# Substitutions in a minibinder against a CinA C-terminal domain-containing protein

The target is a CinA C-terminal domain-containing protein from Bacillota.

Target sequence: METAEALLSCARDHHVTIAACESLTAGLFMATLAAVPGASDVLRGGFVTYTNKMKEWLAHVDPVILEQYGAVSERCARAMAENTRVLTGADYAVSFTGNAGPSGSEGKPAGLVYCAVASGTGCRIYRYDFDHASRNDIRTGVVRDMTERLLRVMKEELNGEKTGNCQER

Starting binder: GLTRRERLMEEIFRELEEKARKGPLTLEAAAKVAKRRFAEAGIEFDFKSAREVVAIVNKRKEELARR

The two are predicted to dock like this:
């Protein structure tokens, strides 16, 4: 909550917008941001792509990626974030794809999650390996951490444009 | 006939094809071309147009993978 408030304040101050493409988190990231008053100034929306078909149909993830690397992969996380950024017109887009458990999938363990942050300067990929965590601990943990990471990325990129004014506000 | 948006998208498609002949076409590069052209024309870059840009890039990657 406090990090979400900081993220939205930073985005609002710099007039940038955020979108998301959420698989395992099923809208939790966007709901976390939406809980902060004034979120509509920053949060544009996004997609809940809970199944592979929805990743292809809604977020236009290339089916070759899903076939060759699977949904729980760096390539899929990248495509989800990059495509969503263009589709929504947001300045930043975040993606979440992974195994919340209790069993794994695609020959990959429960607790493996890939996320991405797409912006005008590129796309950053993050891997999480949750161990001994429940489904909801995995989902809430990755949302919390990615909220912090998006804030850090946003501050880093905006410093390169004008200064560290975001840190003062 | 074709709307202003549709004619603009045809021009964008031609420019993207030219870029693709010179090297791999990234989604960021394609989106930049489209946004610039829509801004120059005074037309809003809408969701349908954004989907078309993503689709073009996906199709081009698919064609390169089959060569």
């Amino acid at each position: 909550m406090e990090t979400a408030e900081a993220l939205l304040s930073c985005a609002r101050d710099h007039h940038v917008t955020i979108a998301a493409c959420e698989s395992l988190t099923a809208g939790l990231f966007m709901a976390t941001l939406a809980a902060v008053p004034g979120a509509s100034d920053v949060l544009r929306g996004g997609f809940v792509t809970y199944t592979n078909k929805m990743k292809e149909w809604l977020a236009h993830v290339d089916p070759v990626i899903l076939e060759q690397y699977g949904a729980v992969s760096e390539r899929c996380a990248r495509a989800m974030a990059e495509n969503t950024r263009v589709l929504t017109g947001a300045d930043y887009a975040v993606s979440f794809t992974g195994n919340a458990g209790p069993s794994g999938s695609e020959g990959k363990p429960a607790g493996l999650v890939y996320c991405a942050v797409a912006s005008g300067t590129g796309c950053r990929i993050y891997r999480y390996d949750f161990d001994h965590a429940s489904r909801n601990d995995i989902r809430t943990g990755v949302v919390r951490d990615m909220t912090e990471r998006l804030l850090r990325v946003m501050k880093e990129e905006l410093n390169g444009e004008k200064t560290g004014n975001c840190q003062e506000r | 006939g074709l709307t202003r948006r549709e004619r603009l998208m045809e021009e964008i498609f031609r420019e993207l094809e030219e870029k693709a002949r010179k090297g791999p076409l990234t989604l960021e590069a394609a989106a930049k071309v489209a946004k610039r052209r829509f801004a120059e024309a005074g037309i809003e870059f809408d969701f349908k147009s954004a989907r078309e840009v993503v689709a073009i890039v996906n199709k081009r990657k698919e064609e390169l993978a089959r060569r």

All structures and binding effects here are computed by a model rather than measured.

## Round 1: A31->M/K61->Q

The binder's A31 sits in helix 2 and K61 in helix 3. The starting design cannot be placed reliably on the target, so neither has assignable contacts. All told, the variant is predicted to bind more weakly. Its placement is also uncertain, leaving the loss unexplained, and the start remains the working design.

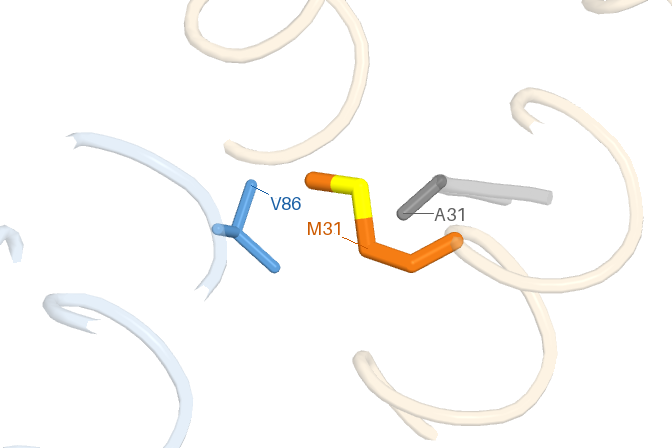
A31->M near target V86, with the old side chain gray, the new one orange and target residues blue. Here and below, any dashes link polar atoms that lie close in one sampled model; only those that persist from model to model count as bonds in the text.

## Round 2: E28->N/V54->F

E28 in helix 2 loses its charge and V54 in helix 3 becomes aromatic; neither has known partners. In this variant, the binder's modelled hold is weaker. No dependable structure emerges to say which substitution is responsible.

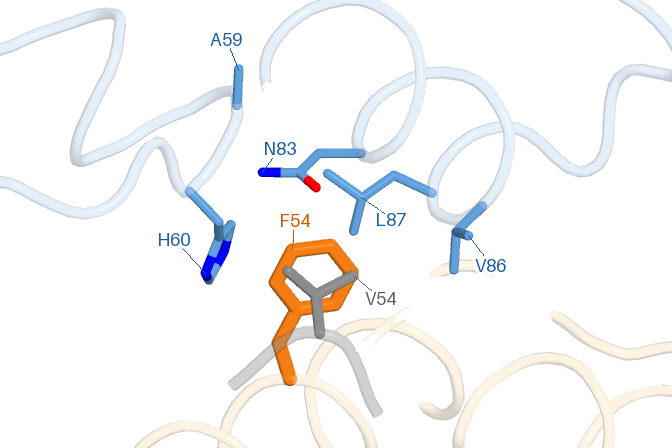
V54->F among target H60, N83, V86 and L87.

## Round 3: E28->D/V54->S

The same two positions take a shorter acid and a small polar side chain. Predicted affinity decreases relative to the working design. Again, there are no trustworthy contacts to interpret.

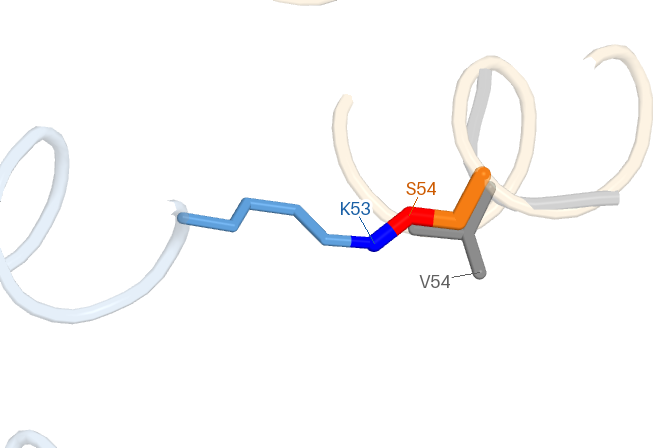
V54->S near target K53, with the old binder overlaid on the new pose.

## Round 4: L27->F

L27 in helix 2, its contacts likewise undefined, becomes a larger aromatic residue. All told, the L27->F variant is expected to bind more weakly. Its binding mode is unresolved, so the cause is unclear.

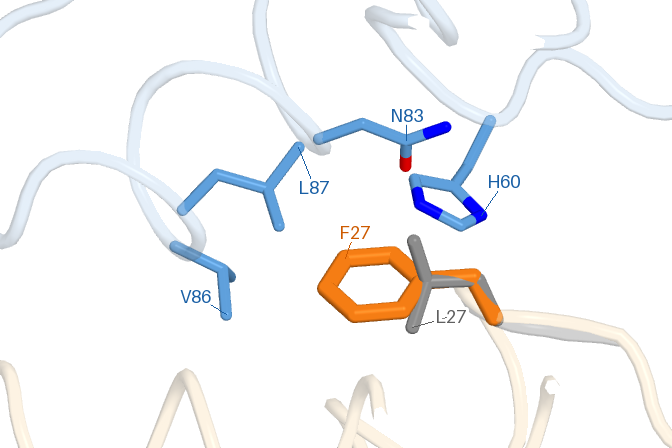
L27->F near target H60, N83, V86 and L87, with the old binder overlaid on the new pose.

## Round 5: V54->I

V54, still without assigned partners, grows by one carbon. In the V54->I variant, the predicted hold on the target is far stronger, and it becomes the working design.

The binder now has a defined position, with I54 nestled against target H60, N83 and L87. Isoleucine probably fills space that valine cannot reach, while keeping a branched, nonpolar shape.

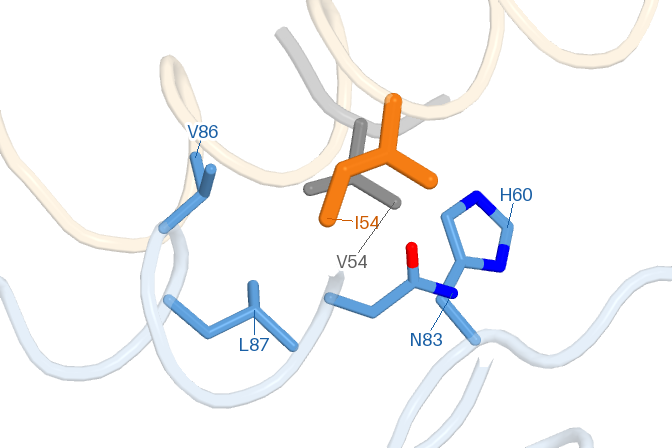
V54->I among target H60, N83, V86 and L87.

## Round 6: L27->F/A31->L

In the working design, L27 rests against target E82 and V86, and A31 also meets V86. With both enlarged, computed affinity falls sharply. The binder loses its defined placement, which suggests crowding around target V86, though the two effects cannot be separated.

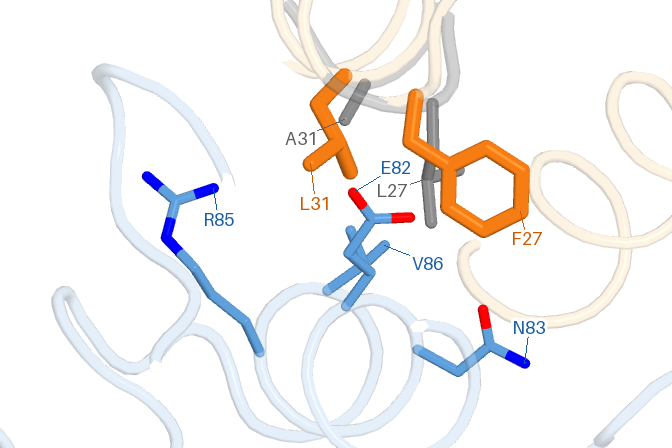
L27->F/A31->L near target E82, N83, R85 and V86, with the variant overlaid on the earlier design's pose.

## Round 7: A31->R/I54->V

A31 touches target V86, while I54 contacts target H60, N83 and L87. All told, this variant is predicted to bind far more weakly, and its position becomes uncertain. Undoing round 5 could account for that alone, so we learn little about arginine at 31.

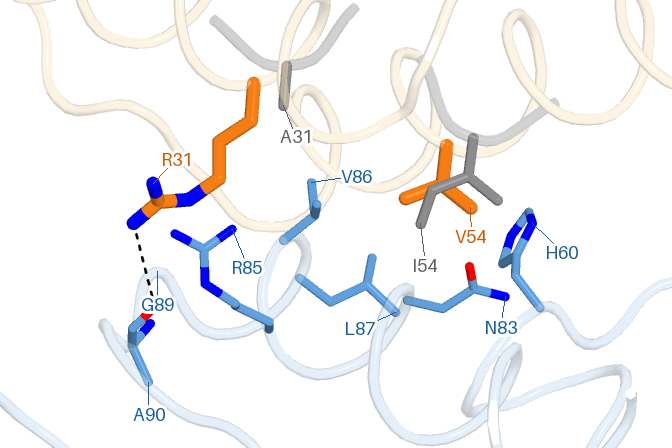
A31->R/I54->V near target H60, N83, R85, V86 and L87.

## Round 8: R51->A/E62->R

On helix 3, R51 hydrogen-bonds to the backbone of target W57 and leans on target H60 and L87. The binder's E62 lies against target V64 and the like-charged target D62. In this variant, the modelled hold is stronger, and both substitutions enter the working design.

R62 forms a salt bridge with target D62 and keeps the V64 contact. A51 touches only target H60, which I54 no longer meets. Turning repulsion into attraction is a plausible explanation, but neither substitution is tested alone.

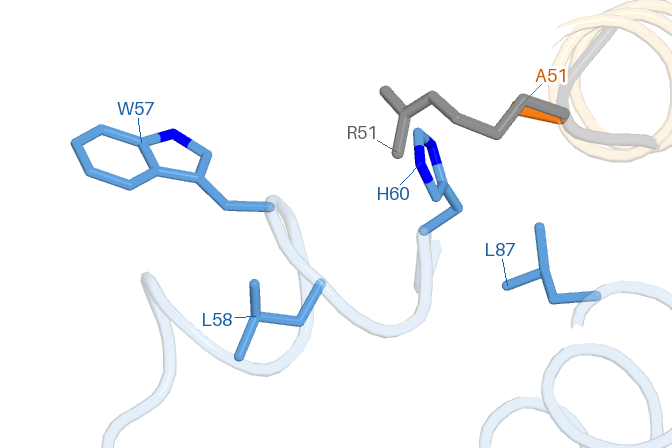
R51->A near target W57, L58, H60 and L87.

## Round 9: A50->V/K61->R

A50 in helix 3 sits against target V86 and L87, while K61 only grazes target E82. Predicted affinity drops far below that of the working design.

Both new residues keep the same partners, and I54 regains target H60, so the contacts don't explain the drop. Valine might fit too tightly or suit the helix less well than alanine.

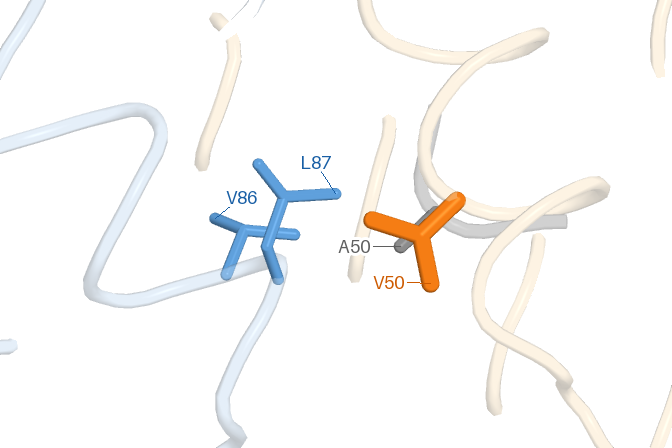
A50->V beside target V86 and L87.

## Round 10: A50->L/N58->Y

A50 faces target V86 and L87, and N58, further along helix 3, touches target D62. All told, the variant is computed to bind far more weakly. No reliable arrangement remains; either larger side chain could be pushing the helix away.

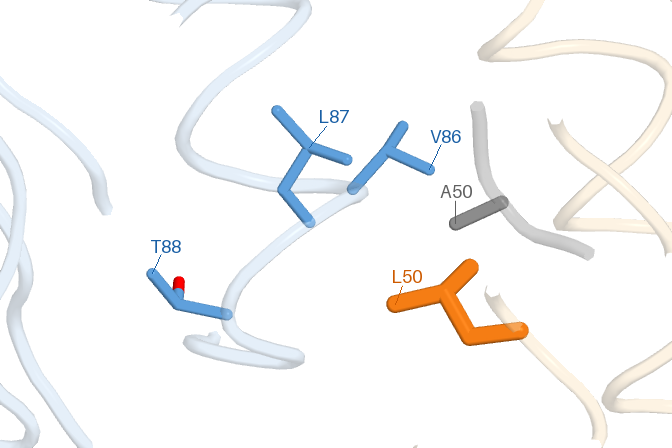
A50->L near target V86, L87 and T88.

## Round 11: I54->V

I54, currently against target N83 and L87, is shortened on its own. In the I54->V variant, the predicted hold is weaker. V54 keeps N83 but loses L87, supporting the idea that isoleucine's extra carbon helps it reach that hydrophobic target residue.

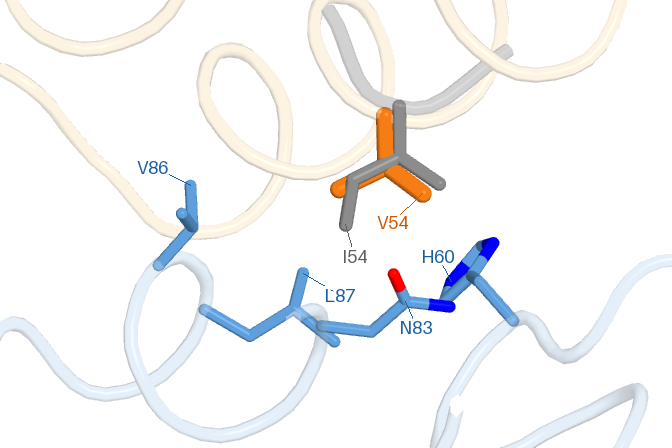
I54->V among target H60, N83, V86 and L87.

## Round 12: L27->Q/E28->D

L27 contacts target E82 and V86, while E28 forms a salt bridge with target R85 and touches target G120. Modelled affinity decreases relative to the working design.

Q27 retains E82 but loses V86, which I54 now touches. D28 keeps the salt bridge but loses G120. Reduced hydrophobic contact at 27 and shorter reach at 28 could both contribute.

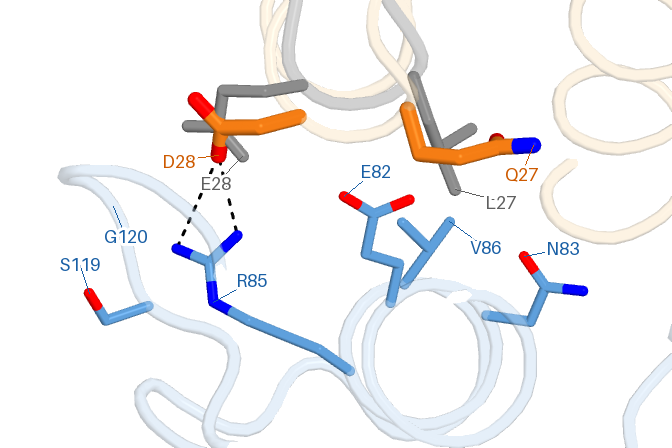
L27->Q/E28->D near target E82, R85, V86 and G120.

## Round 13: N58->Q/K61->N

N58 lies against target D62, and K61 just brushes target E82. All told, the variant is predicted to bind about as well, and the working design stays.

Q58 keeps D62 and hydrogen-bonds to the backbone of target H60, while N61 has no lasting partner. Both changes may be minor, or they may offset each other.

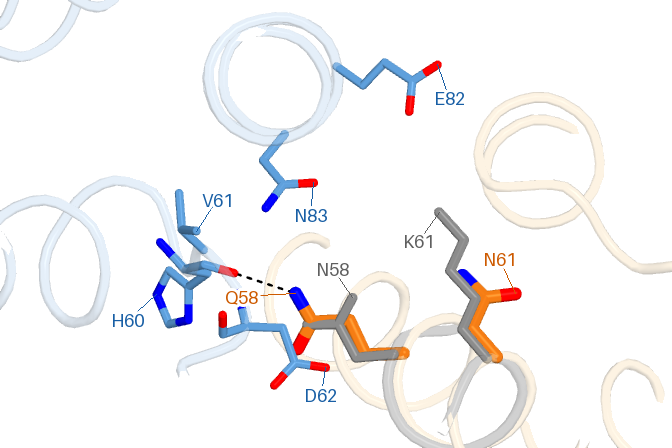
N58->Q/K61->N near target H60, D62 and E82.

## Round 14: K48->E/R67->Q

Neither K48 in helix 3 nor R67 at the binder's tail consistently touches the target. In this variant, the expected hold is essentially unchanged, and neither substitution is kept. The new residues also stay off the interface, probably explaining why the charge changes matter little.

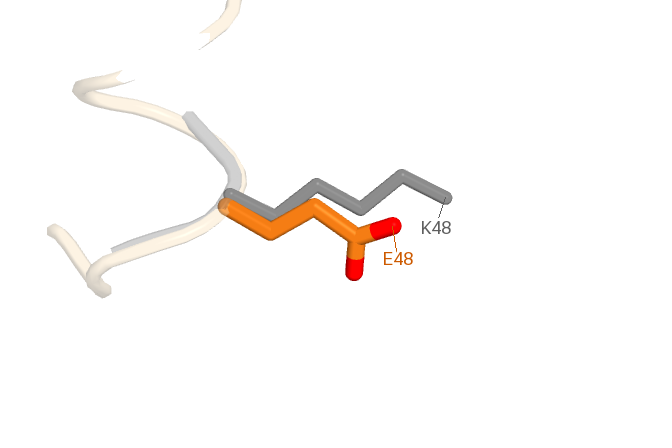
K48->E, with no target residue close enough to draw.

## Round 15: A50->L

This time A50, against target V86 and L87, changes alone. Predicted affinity falls steeply relative to the working design. The binder no longer settles in a defined position, so leucine here is enough to produce the kind of loss seen in round 10. There is probably room for only a small side chain.

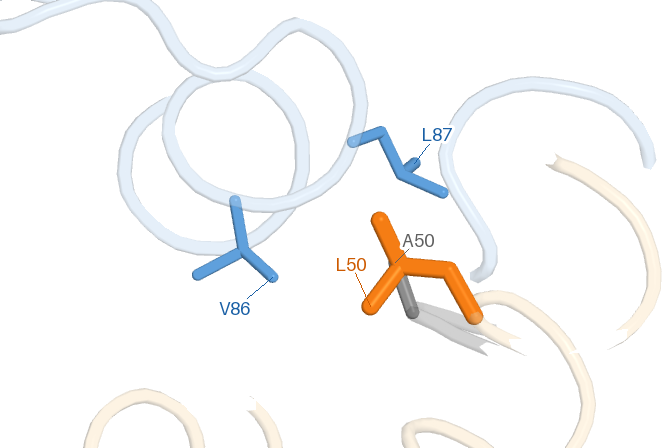
A50->L beside target V86 and L87.

## Round 16: A55->E/L64->R

A55 and L64, both in helix 3, have no persistent target contacts. All told, the variant is predicted to bind more strongly, and it becomes the working design.

E55 hydrogen-bonds to target H60, while R64 finds no steady partner. The new bond is a likely contributor, though an indirect effect of R64 cannot be excluded.

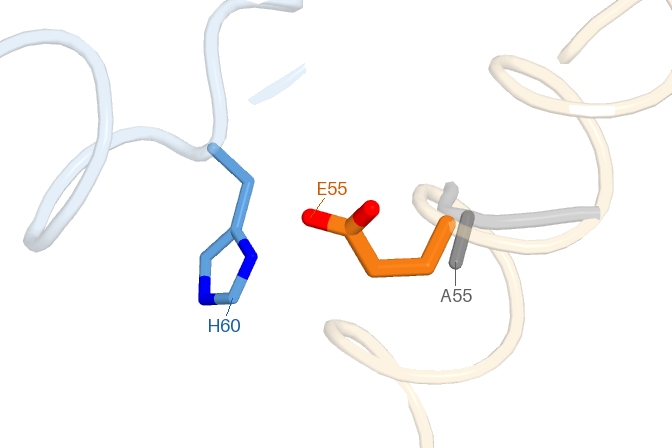
A55->E beside target H60.

## What this target wants from a binder

The best design overall carries R51->A/V54->I/A55->E/E62->R/L64->R. It is predicted to bind far more strongly than the start, with a confidently modelled interface.

Final binder: GLTRRERLMEEIFRELEEKARKGPLTLEAAAKVAKRRFAEAGIEFDFKSAAEVIEIVNKRKRERARR

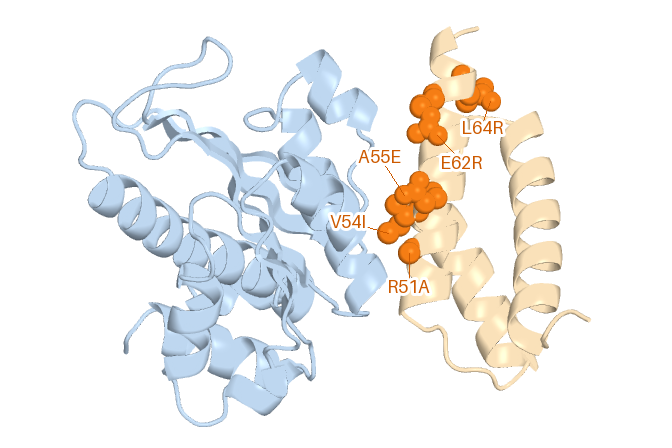
The whole final complex, with the target pale blue, the binder pale orange and side chains that differ from the start as orange spheres.

The predictions favor a closely fitted nonpolar face over target V86 and L87, built from the binder's L27, A31, F47, A50 and I54. The clearest preferences are isoleucine over valine at 54 and alanine over leucine at 50. Leucine at 27 and alanine at 31 also look worth keeping, although 31 is never varied alone. Binder F47, which meets target F47 and L87, is untested.

Around that face, the predictions favor complementary polar groups: an acid at 28 for target R85, a hydrogen-bonding glutamate at 55 for target H60, an amide at 58 for that histidine's backbone, and a positive charge at 62 for target D62. Alanine is accommodated at 51. These preferences come from paired substitutions, so they are less certain.

The modelled results argue against extra bulk at 27, 31 or 50, a shorter side chain at 54, and probably an acid facing target D62. Binder positions 48 and 67 appear tolerant of change.